The surface this nanobody covers on Ribonuclease P protein component 2 is made of two helical stretches and the edge of a beta strand. It offers hydrophobic side chains, exposed backbone and charges of both signs. Every structure and every effect on binding described here is a computed prediction, not a measurement.

Target sequence: MSRRMRRRYLALKVVSEQPIKGRDIMDAVLKAVLQLFGEYGASQASLSLIKCNSQKNYAIVRCSHTAVDMIRASVASITEMNEKPAAIHVLRVSGTLRTLRKKALLQG

Starting nanobody: QVQLQESGGGSVQAGGSLKLSCAASGRTSLLRLMGWFRQAPGQDREFVATITRDGDTNYADSVKGRFTISRDNAKNTGYLQMNSLKPEDTAVYYCAAANYTATDDSDAFSYWGQGTQVTVSS

Folding the sequences together gives this model.
Amino acid sequence: MSRRMRRRYLALKVVSEQPIKGRDIMDAVLKAVLQLFGEYGASQASLSLIKCNSQKNYAIVRCSHTAVDMIRASVASITEMNEKPAAIHVLRVSGTLRTLRKKALLQG
Amino acid sequence: QVQLQESGGGSVQAGGSLKLSCAASGRTSLLRLMGWFRQAPGQDREFVATITRDGDTNYADSVKGRFTISRDNAKNTGYLQMNSLKPEDTAVYYCAAANYTATDDSDAFSYWGQGTQVTVSS
Repeated sequence: MSRRMRRRYLALKVVSEQPIKGRDIMDAVLKAVLQLFGEYGASQASLSLIKCNSQKNYAIVRCSHTAVDMIRASVASITEMNEKPAAIHVLRVSGTLRTLRKKALLQG
Repeated sequence: QVQLQESGGGSVQAGGSLKLSCAASGRTSLLRLMGWFRQAPGQDREFVATITRDGDTNYADSVKGRFTISRDNAKNTGYLQMNSLKPEDTAVYYCAAANYTATDDSDAFSYWGQGTQVTVSS
């Protein structure tokens, strides 16, 4: 089953002085993936924006399971969004949305 | 890095049809989602329809059964066929796109056209 594509959900927290829209988060992530891993890497990630709460600067995104490490590395390289200081943290990764939401509610 | 240009707007009588086009240019190789929004004077921008590169569609309830979104991936062009038009459909129609999938939130779309006017007379 080495060719079976599975999906992963990532809970992202954006540290910024201003509310961030879903497109800002996704554009920053994709820009970083393009810079570090090229268009092939970006196309293989199969990114989807599942949820964004701009008041809490929080988002849930989905990618292929093989892209999780690439996304983590790319997110770590982000230092600005919209020409202002920003960072994105991967709070949690899960194979299902239900498990991700449950753990985020229980966050220690 | 992606530019969108709408065309096909105009004036029609109620019950008529129009087909809008949205040509994408620039770095379109990663363009996964295309969609349409509309804005009437004094109102917020309203979701109309989206289509993924794989052909999955989503429609606002107000246009289901009357509007059809499609795309030609080879031409990087999206289309909105609008049938059985009503005066309430009068608005500026905006093409939108993103390099990822999302749903009906305008804040999720990275790229926008400048809009094309659709006017439906009773």

Residues are numbered sequentially along each chain, not by an antibody scheme. The binder's CDR3 loop lies between the target's strand, around Leu49, and the helix carrying Arg23 and Asp27, while CDR1 reaches toward the target's Glu39. Each candidate makes replacements in the baseline, the best binder so far, and is compared with it.

What does S29F + T101P do to the starting design?

Result: Predicted binding is much weaker, and the complex cannot be modelled reliably. Binder Ser29 hydrogen-bonds to target Glu39, which phenylalanine's ring cannot do. Binder Thr101 pairs its backbone with target Leu47 and Leu49 and hydrogen-bonds to Ser48. Proline lacks a backbone NH, so it plausibly disrupts that pairing.

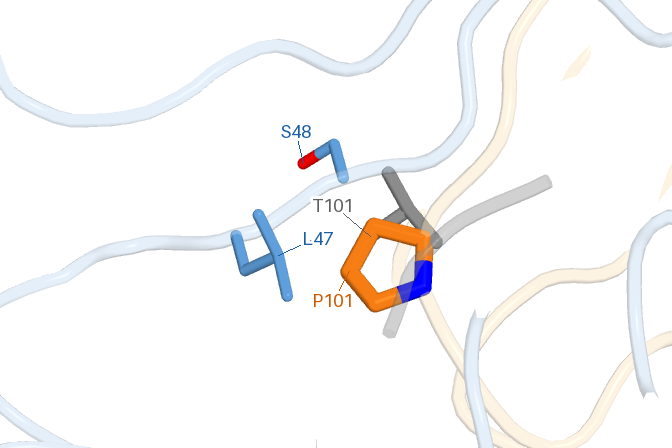
T101P beside target Leu47 and Ser48, with the old side chain in gray, the new one in orange and target residues in blue. Throughout, dashed lines are the polar contacts of just the one model drawn; the discussion ignores those that don't recur across predictions.

How does L30K + D107G fare?

Result: The pair is predicted to be very harmful, leaving no trustworthy pose. Binder Leu30 rests against target Leu34, Ala42 and Ser43, a largely nonpolar spot ill suited to lysine. Binder Asp107 forms a salt bridge with target Lys21 and a backbone bond with Arg23. Glycine removes the charge and may loosen the loop.

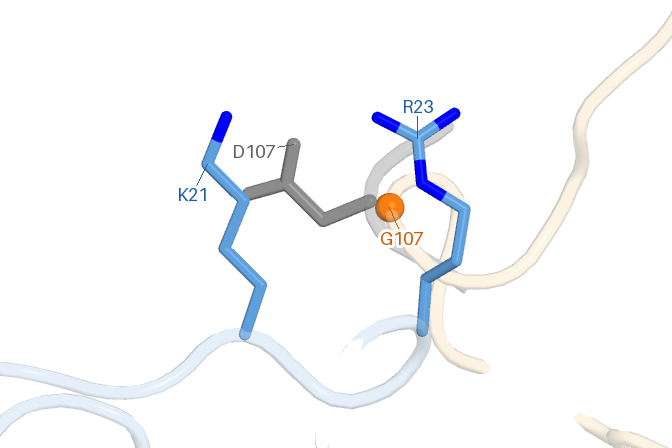
D107G with target Lys21 and Arg23.

What about S29Y + A102F, with an aromatic ring in both CDR1 and CDR3?

Result: This candidate underperforms badly in silico, and its placement is uncertain. Binder Ser29 bonds to target Glu39, and binder Ala102 only grazes target Leu49. Either site may lack room for a ring.

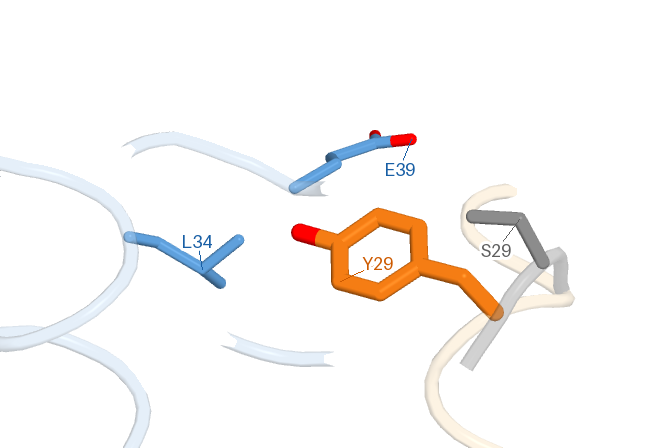
S29Y, laid onto the earlier design's pose, with target Leu34 and Glu39.

What follows from Y100I + S106Q, both in CDR3?

Result: The candidate is predicted to bind far worse, with no dependable complex. Binder Tyr100 lies against target Met26, Leu30 and Leu47, and the shorter isoleucine may not span that hydrophobic patch. Binder Ser106 bonds to target Arg23 through backbone, so glutamine's length offers no obvious gain.

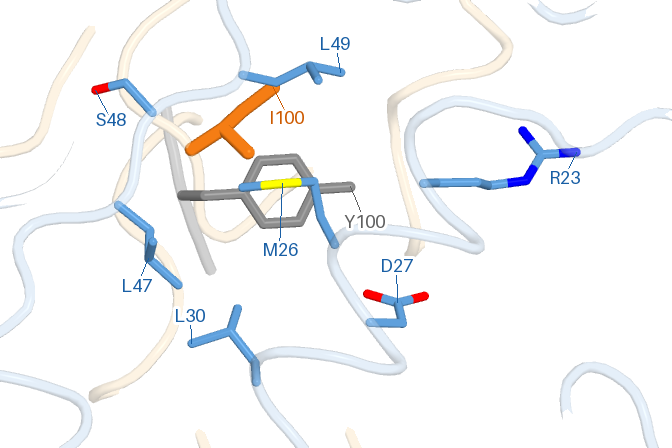
Y100I, laid onto the earlier design's pose, with target residues including Met26, Leu30 and Leu47.

How does S29L + F109R compare?

Result: It is predicted to be strongly deleterious, and no clear binding mode emerges. Leucine cannot supply binder Ser29's bond to target Glu39. Binder Phe109 makes a backbone hydrogen bond to target Arg23, and an arginine here could bring like charges together.

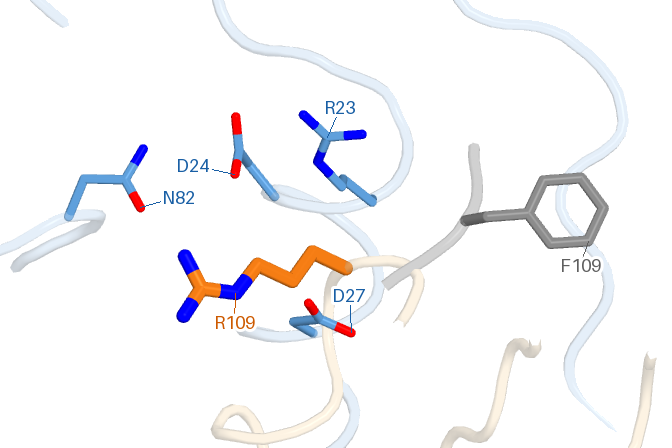
F109R, laid onto the earlier design's pose, with target Arg23, Asp24, Asp27 and Asn82.

What happens with Y100D + S110N?

Result: Predicted binding is far weaker, and the pose is unresolved. Aspartate replaces binder Tyr100's ring with a charge, probably a costly thing to bury against target Met26 and Leu47. Asparagine may also miss the geometry of binder Ser110's hydrogen bond to target Asp27.

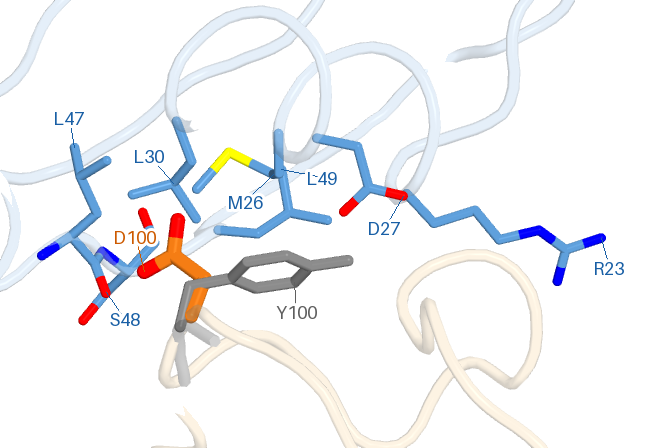
Y100D, laid onto the earlier design's pose, with target residues including Met26, Asp27 and Leu47.

Where does D56R + T101I, in CDR2 and CDR3, leave us?

Result: It outperforms the start in silico and becomes the baseline. Binder Ile101 keeps the backbone pairing with target Leu47 and Leu49, and trades threonine's hydrogen bond to Ser48 for close packing. Isoleucine favors strand conformations, which may steady the pairing. Binder position 56 makes no lasting target contact before or after, although an indirect contribution remains possible. Binder Leu30 loses touch with target Ser43.

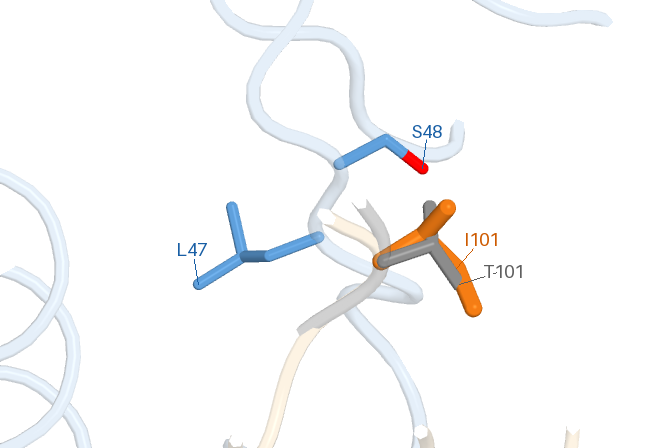
T101I with target Leu47 and Ser48.

What does L30F + Y100W + F109L do to this baseline?

Result: The trio is predicted to be harmful. At binder position 30, phenylalanine meets target Glu39 where leucine met Leu34, exchanging a hydrophobic partner for a charged one. Binder Trp100 keeps tyrosine's contacts with target Met26 and Leu47 and adds Arg23, Asp27 and Leu30, while binder Leu109 retains the backbone bond to Arg23. Binder Arg56 also comes near target Arg62, a possible repulsion.

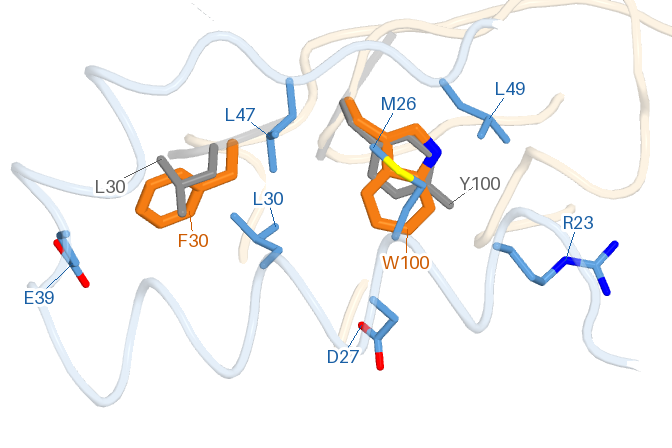
Y100W + L30F with target residues including Met26, Leu30, Glu39 and Leu47.

How about R32Y + Y100F?

Result: This candidate is predicted to bind much worse, and its docking is unreliable. In CDR1, binder Arg32 leans on target Ser46 and hydrogen-bonds to the backbone of Leu47, which tyrosine may be unable to reproduce. Binder Phe100 keeps the ring that lay against target Met26 and Leu47, losing only a hydroxyl. Which change matters is unclear.

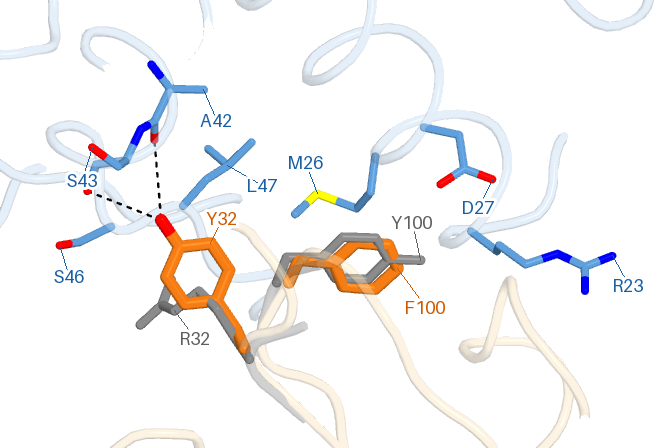
Y100F + R32Y with target residues including Met26, Ser46 and Leu47.

What comes of S29N + Y100L + F109E?

Result: The set is predicted to be highly deleterious, without a credible pose. Binder Ser29 only brushes target Glu39 in this baseline, so it has little contact to lose. Leucine may fit target Met26 and Leu47 less well than binder Tyr100 does. Glutamate could in principle attract target Arg23, but binder position 109 holds that residue through backbone.

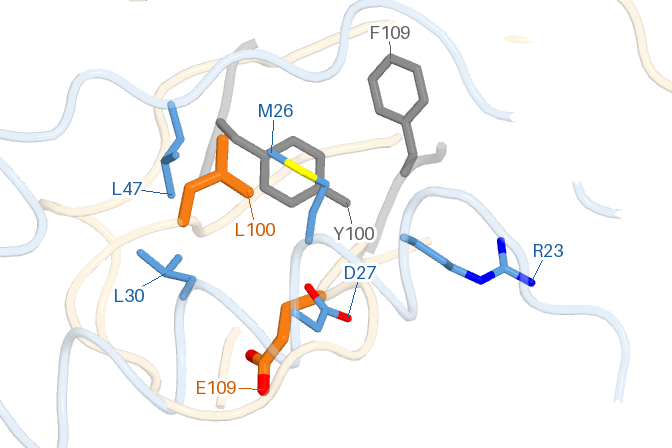
Y100L + F109E, laid onto the earlier design's pose, with target residues including Arg23, Met26 and Leu47.

And if we try R32Y + T103S?

Result: It underperforms severely in silico, again with no settled complex. Serine lacks a methyl group that may help binder Thr103 nestle against target Ile50. Both candidates replacing binder Arg32 with tyrosine fare poorly, which casts suspicion on a ring near target Ser46 and Leu47 without isolating it.

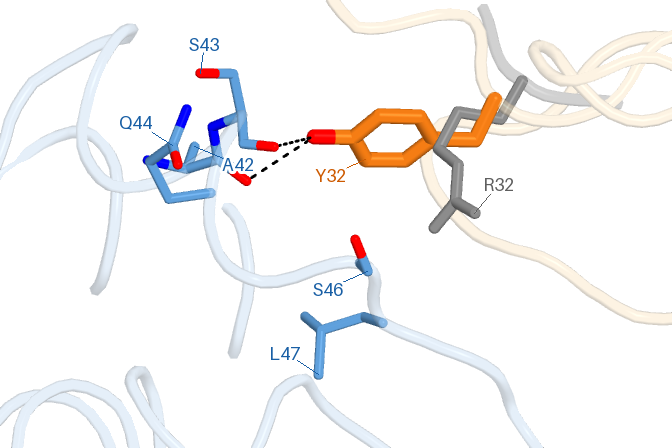
R32Y with target residues including Ser43, Ser46 and Leu47.

What is the effect of Y100W + D107S?

Result: Predicted binding is much weaker. Binder Trp100 again extends tyrosine's footprint to target Arg23, Asp27 and Leu30. Binder Ser107 keeps the backbone bond with Arg23 but gives up aspartate's contact with target Lys21, and binder Ser106 loses its own bond to Arg23. Broader contact at one position evidently need not make up for losses along the loop.

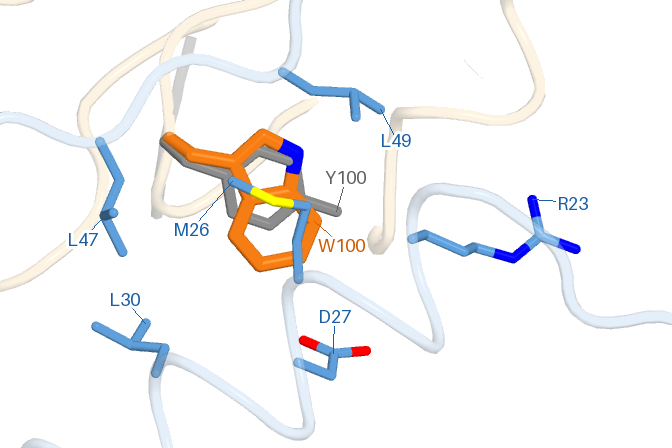
Y100W with target residues including Arg23, Met26, Asp27 and Leu47.

How do the two positive charges of S106R + S110K fare?

Result: They are predicted to be very harmful. Binder Lys110 turns serine's hydrogen bond with target Asp27 into a salt bridge, but binder Arg106 loses the backbone bond to target Arg23 and merely skims it. Binder Leu30 also parts from target Leu34, and binder Tyr100 from target Leu47. The long side chains may shift the whole binder, costing more than the salt bridge returns.

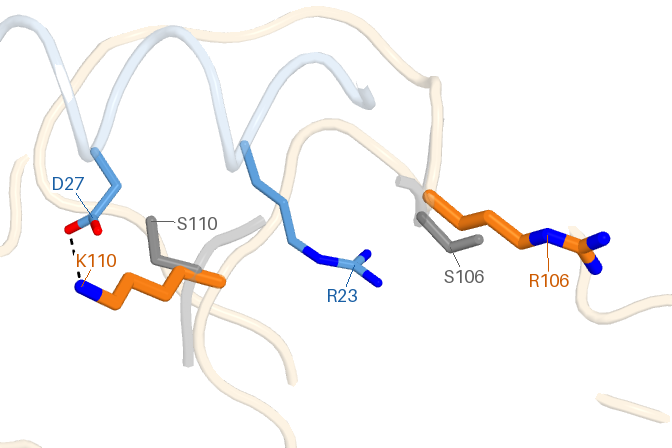
S110K + S106R with target Arg23 and Asp27.

What should we expect from D107Y + S110R?

Result: The candidate is predicted to bind far worse and finds no convincing orientation. Tyrosine removes binder Asp107's negative charge beside target Lys21. Arginine could pair with target Asp27, as lysine does, but may be too long for the space binder Ser110 occupies.

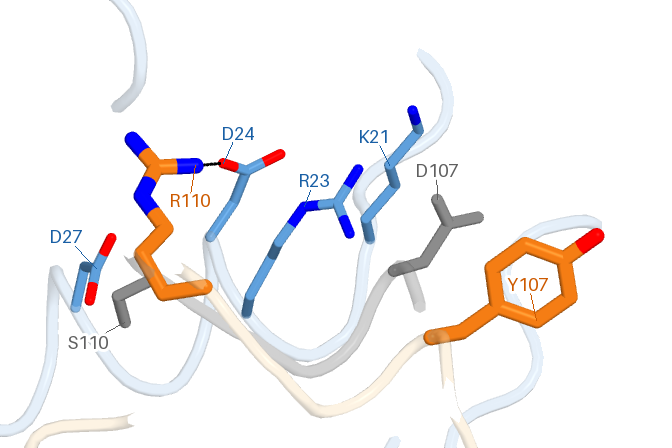
S110R + D107Y with target Lys21, Arg23, Asp24 and Asp27.

What does R32N + F109W bring?

Result: Predicted binding is stronger, and both replacements enter the baseline. Binder Asn32 gives up arginine's contacts with target Ser46 and Leu47, so those are dispensable here, and the trouble with tyrosine may be its shape. Binder Trp109 keeps the backbone bond to target Arg23. Binder Leu30 regains target Ser43, and binder Thr103 now sits against target Leu49. This suggests better seating overall, though neither replacement can be credited alone.

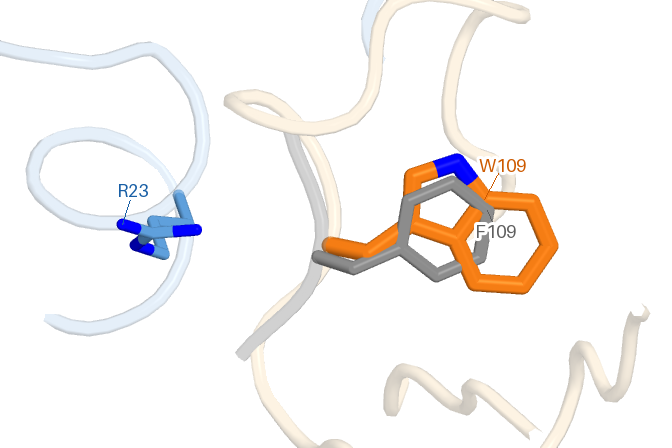
F109W with target Arg23.

How does L30V + D107L compare with this baseline?

Result: It is predicted to be strongly deleterious, and the pose becomes doubtful. Valine may be too short to match binder Leu30's reach to target Leu34, Ala42 and Ser43. Leucine resembles binder Asp107 in shape but offers target Lys21 no complementary charge.

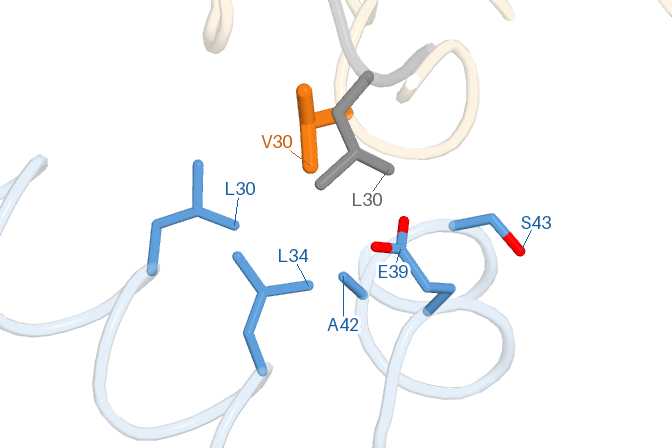
L30V with target residues including Leu34, Ala42 and Ser43.

What about N32R + I101T + T103L, which restores two starting residues?

Result: This candidate underperforms by a wide margin in silico. Binder Arg32 goes from asparagine's lack of contact to touching target Ser46 and bonding to its backbone. Binder Thr101 keeps isoleucine's contacts with target Leu47, Ser48 and Leu49. Binder Leu103 reaches beyond target Leu49 to Ile50 and Lys51. These contacts do not explain the decline.

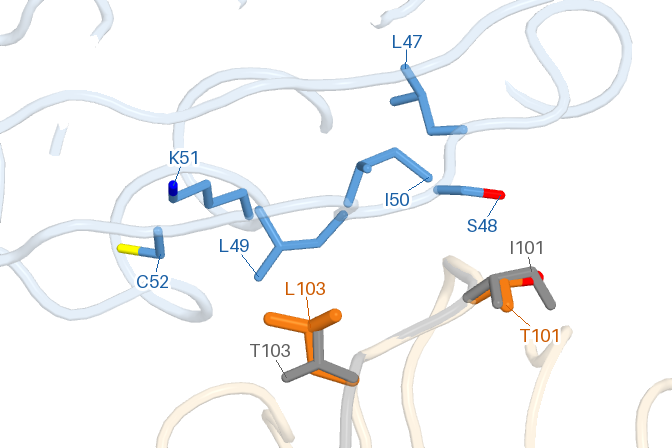
I101T + T103L with the target stretch from Leu47 to Cys52.

What happens with I101T + T103I?

Result: Predicted binding is far weaker, with no reliable arrangement of the chains. Binder Ile101 pairs with target Leu47 and Leu49, and binder Thr103 touches Leu49, so both replacements affect the grip on the strand. Threonine at 101 is shared with the previous candidate, hinting that isoleucine is preferred there.

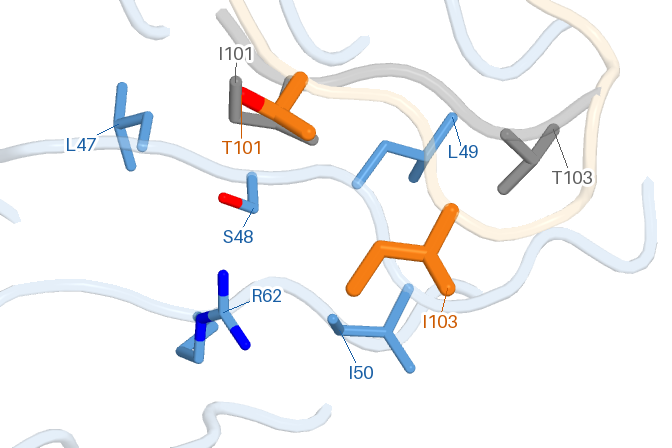
I101T + T103I with target residues including Leu47, Ser48, Leu49 and Ile50.

Where does L33E + T103L + A108S take us?

Result: The combination is predicted to be beneficial and becomes the baseline. Binder Leu103 again extends threonine's contact with target Leu49 to Ile50 and Lys51, plausibly adding nonpolar packing along the strand. Binder position 33 has no persistent target contact either way, and Ser108, like alanine, only grazes target Gly22, Arg23 and Leu49. Leu103 is the most visible change, but it is not isolated. Its presence here suggests that the restored Arg32 or Thr101 accounts for its earlier poor showing.

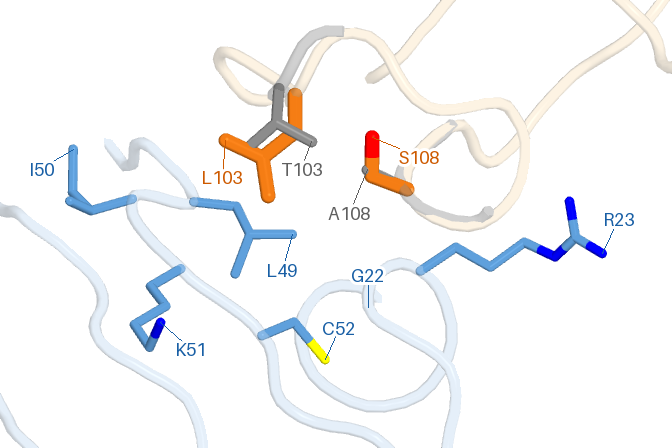
T103L + A108S with target residues including Gly22, Arg23, Leu49, Ile50 and Lys51.

That candidate is the best overall. It carries R32N + L33E + D56R + T101I + T103L + A108S + F109W and is predicted to bind far better than the start, with a confidently modelled interface.

Final nanobody: QVQLQESGGGSVQAGGSLKLSCAASGRTSLLNEMGWFRQAPGQDREFVATITRDGRTNYADSVKGRFTISRDNAKNTGYLQMNSLKPEDTAVYYCAAANYIALDDSDSWSYWGQGTQVTVSS

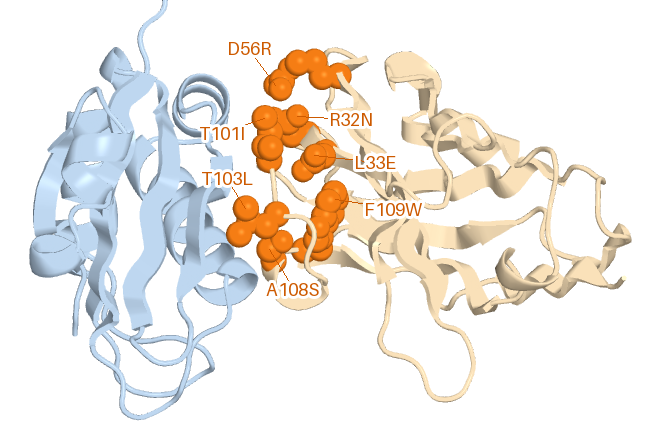
The whole final complex, with the target in pale blue, the binder in pale orange and side chains that differ from the start as orange spheres.

What, then, does this target want? The predictions favor a CDR3 that pairs its backbone with target Leu47 and Leu49, with isoleucine at binder position 101 and leucine at 103 lying along the strand. They favor binder Tyr100 over the patch of target Met26, Leu30 and Leu47. Target Arg23 is held through backbone bonds with binder Ser106, Asp107 and Trp109, flanked by Asp107 against target Lys21 and a small Ser110 bonded to target Asp27. In CDR1, they favor Ser29 by target Glu39 and Leu30 against target Leu34, Ala42 and Ser43, while position 32 need not touch the target.

Because replacements always come in groups, the cautions are inferences. The predictions disfavor proline in the paired backbone, larger residues at binder position 29, tyrosine at 32, long positive side chains at 106 and 110, and replacing Leu30, Tyr100 or Asp107. They favor keeping the strand pairing, the hydrophobic contacts and the hold on target Arg23 together over gaining one new contact at their expense.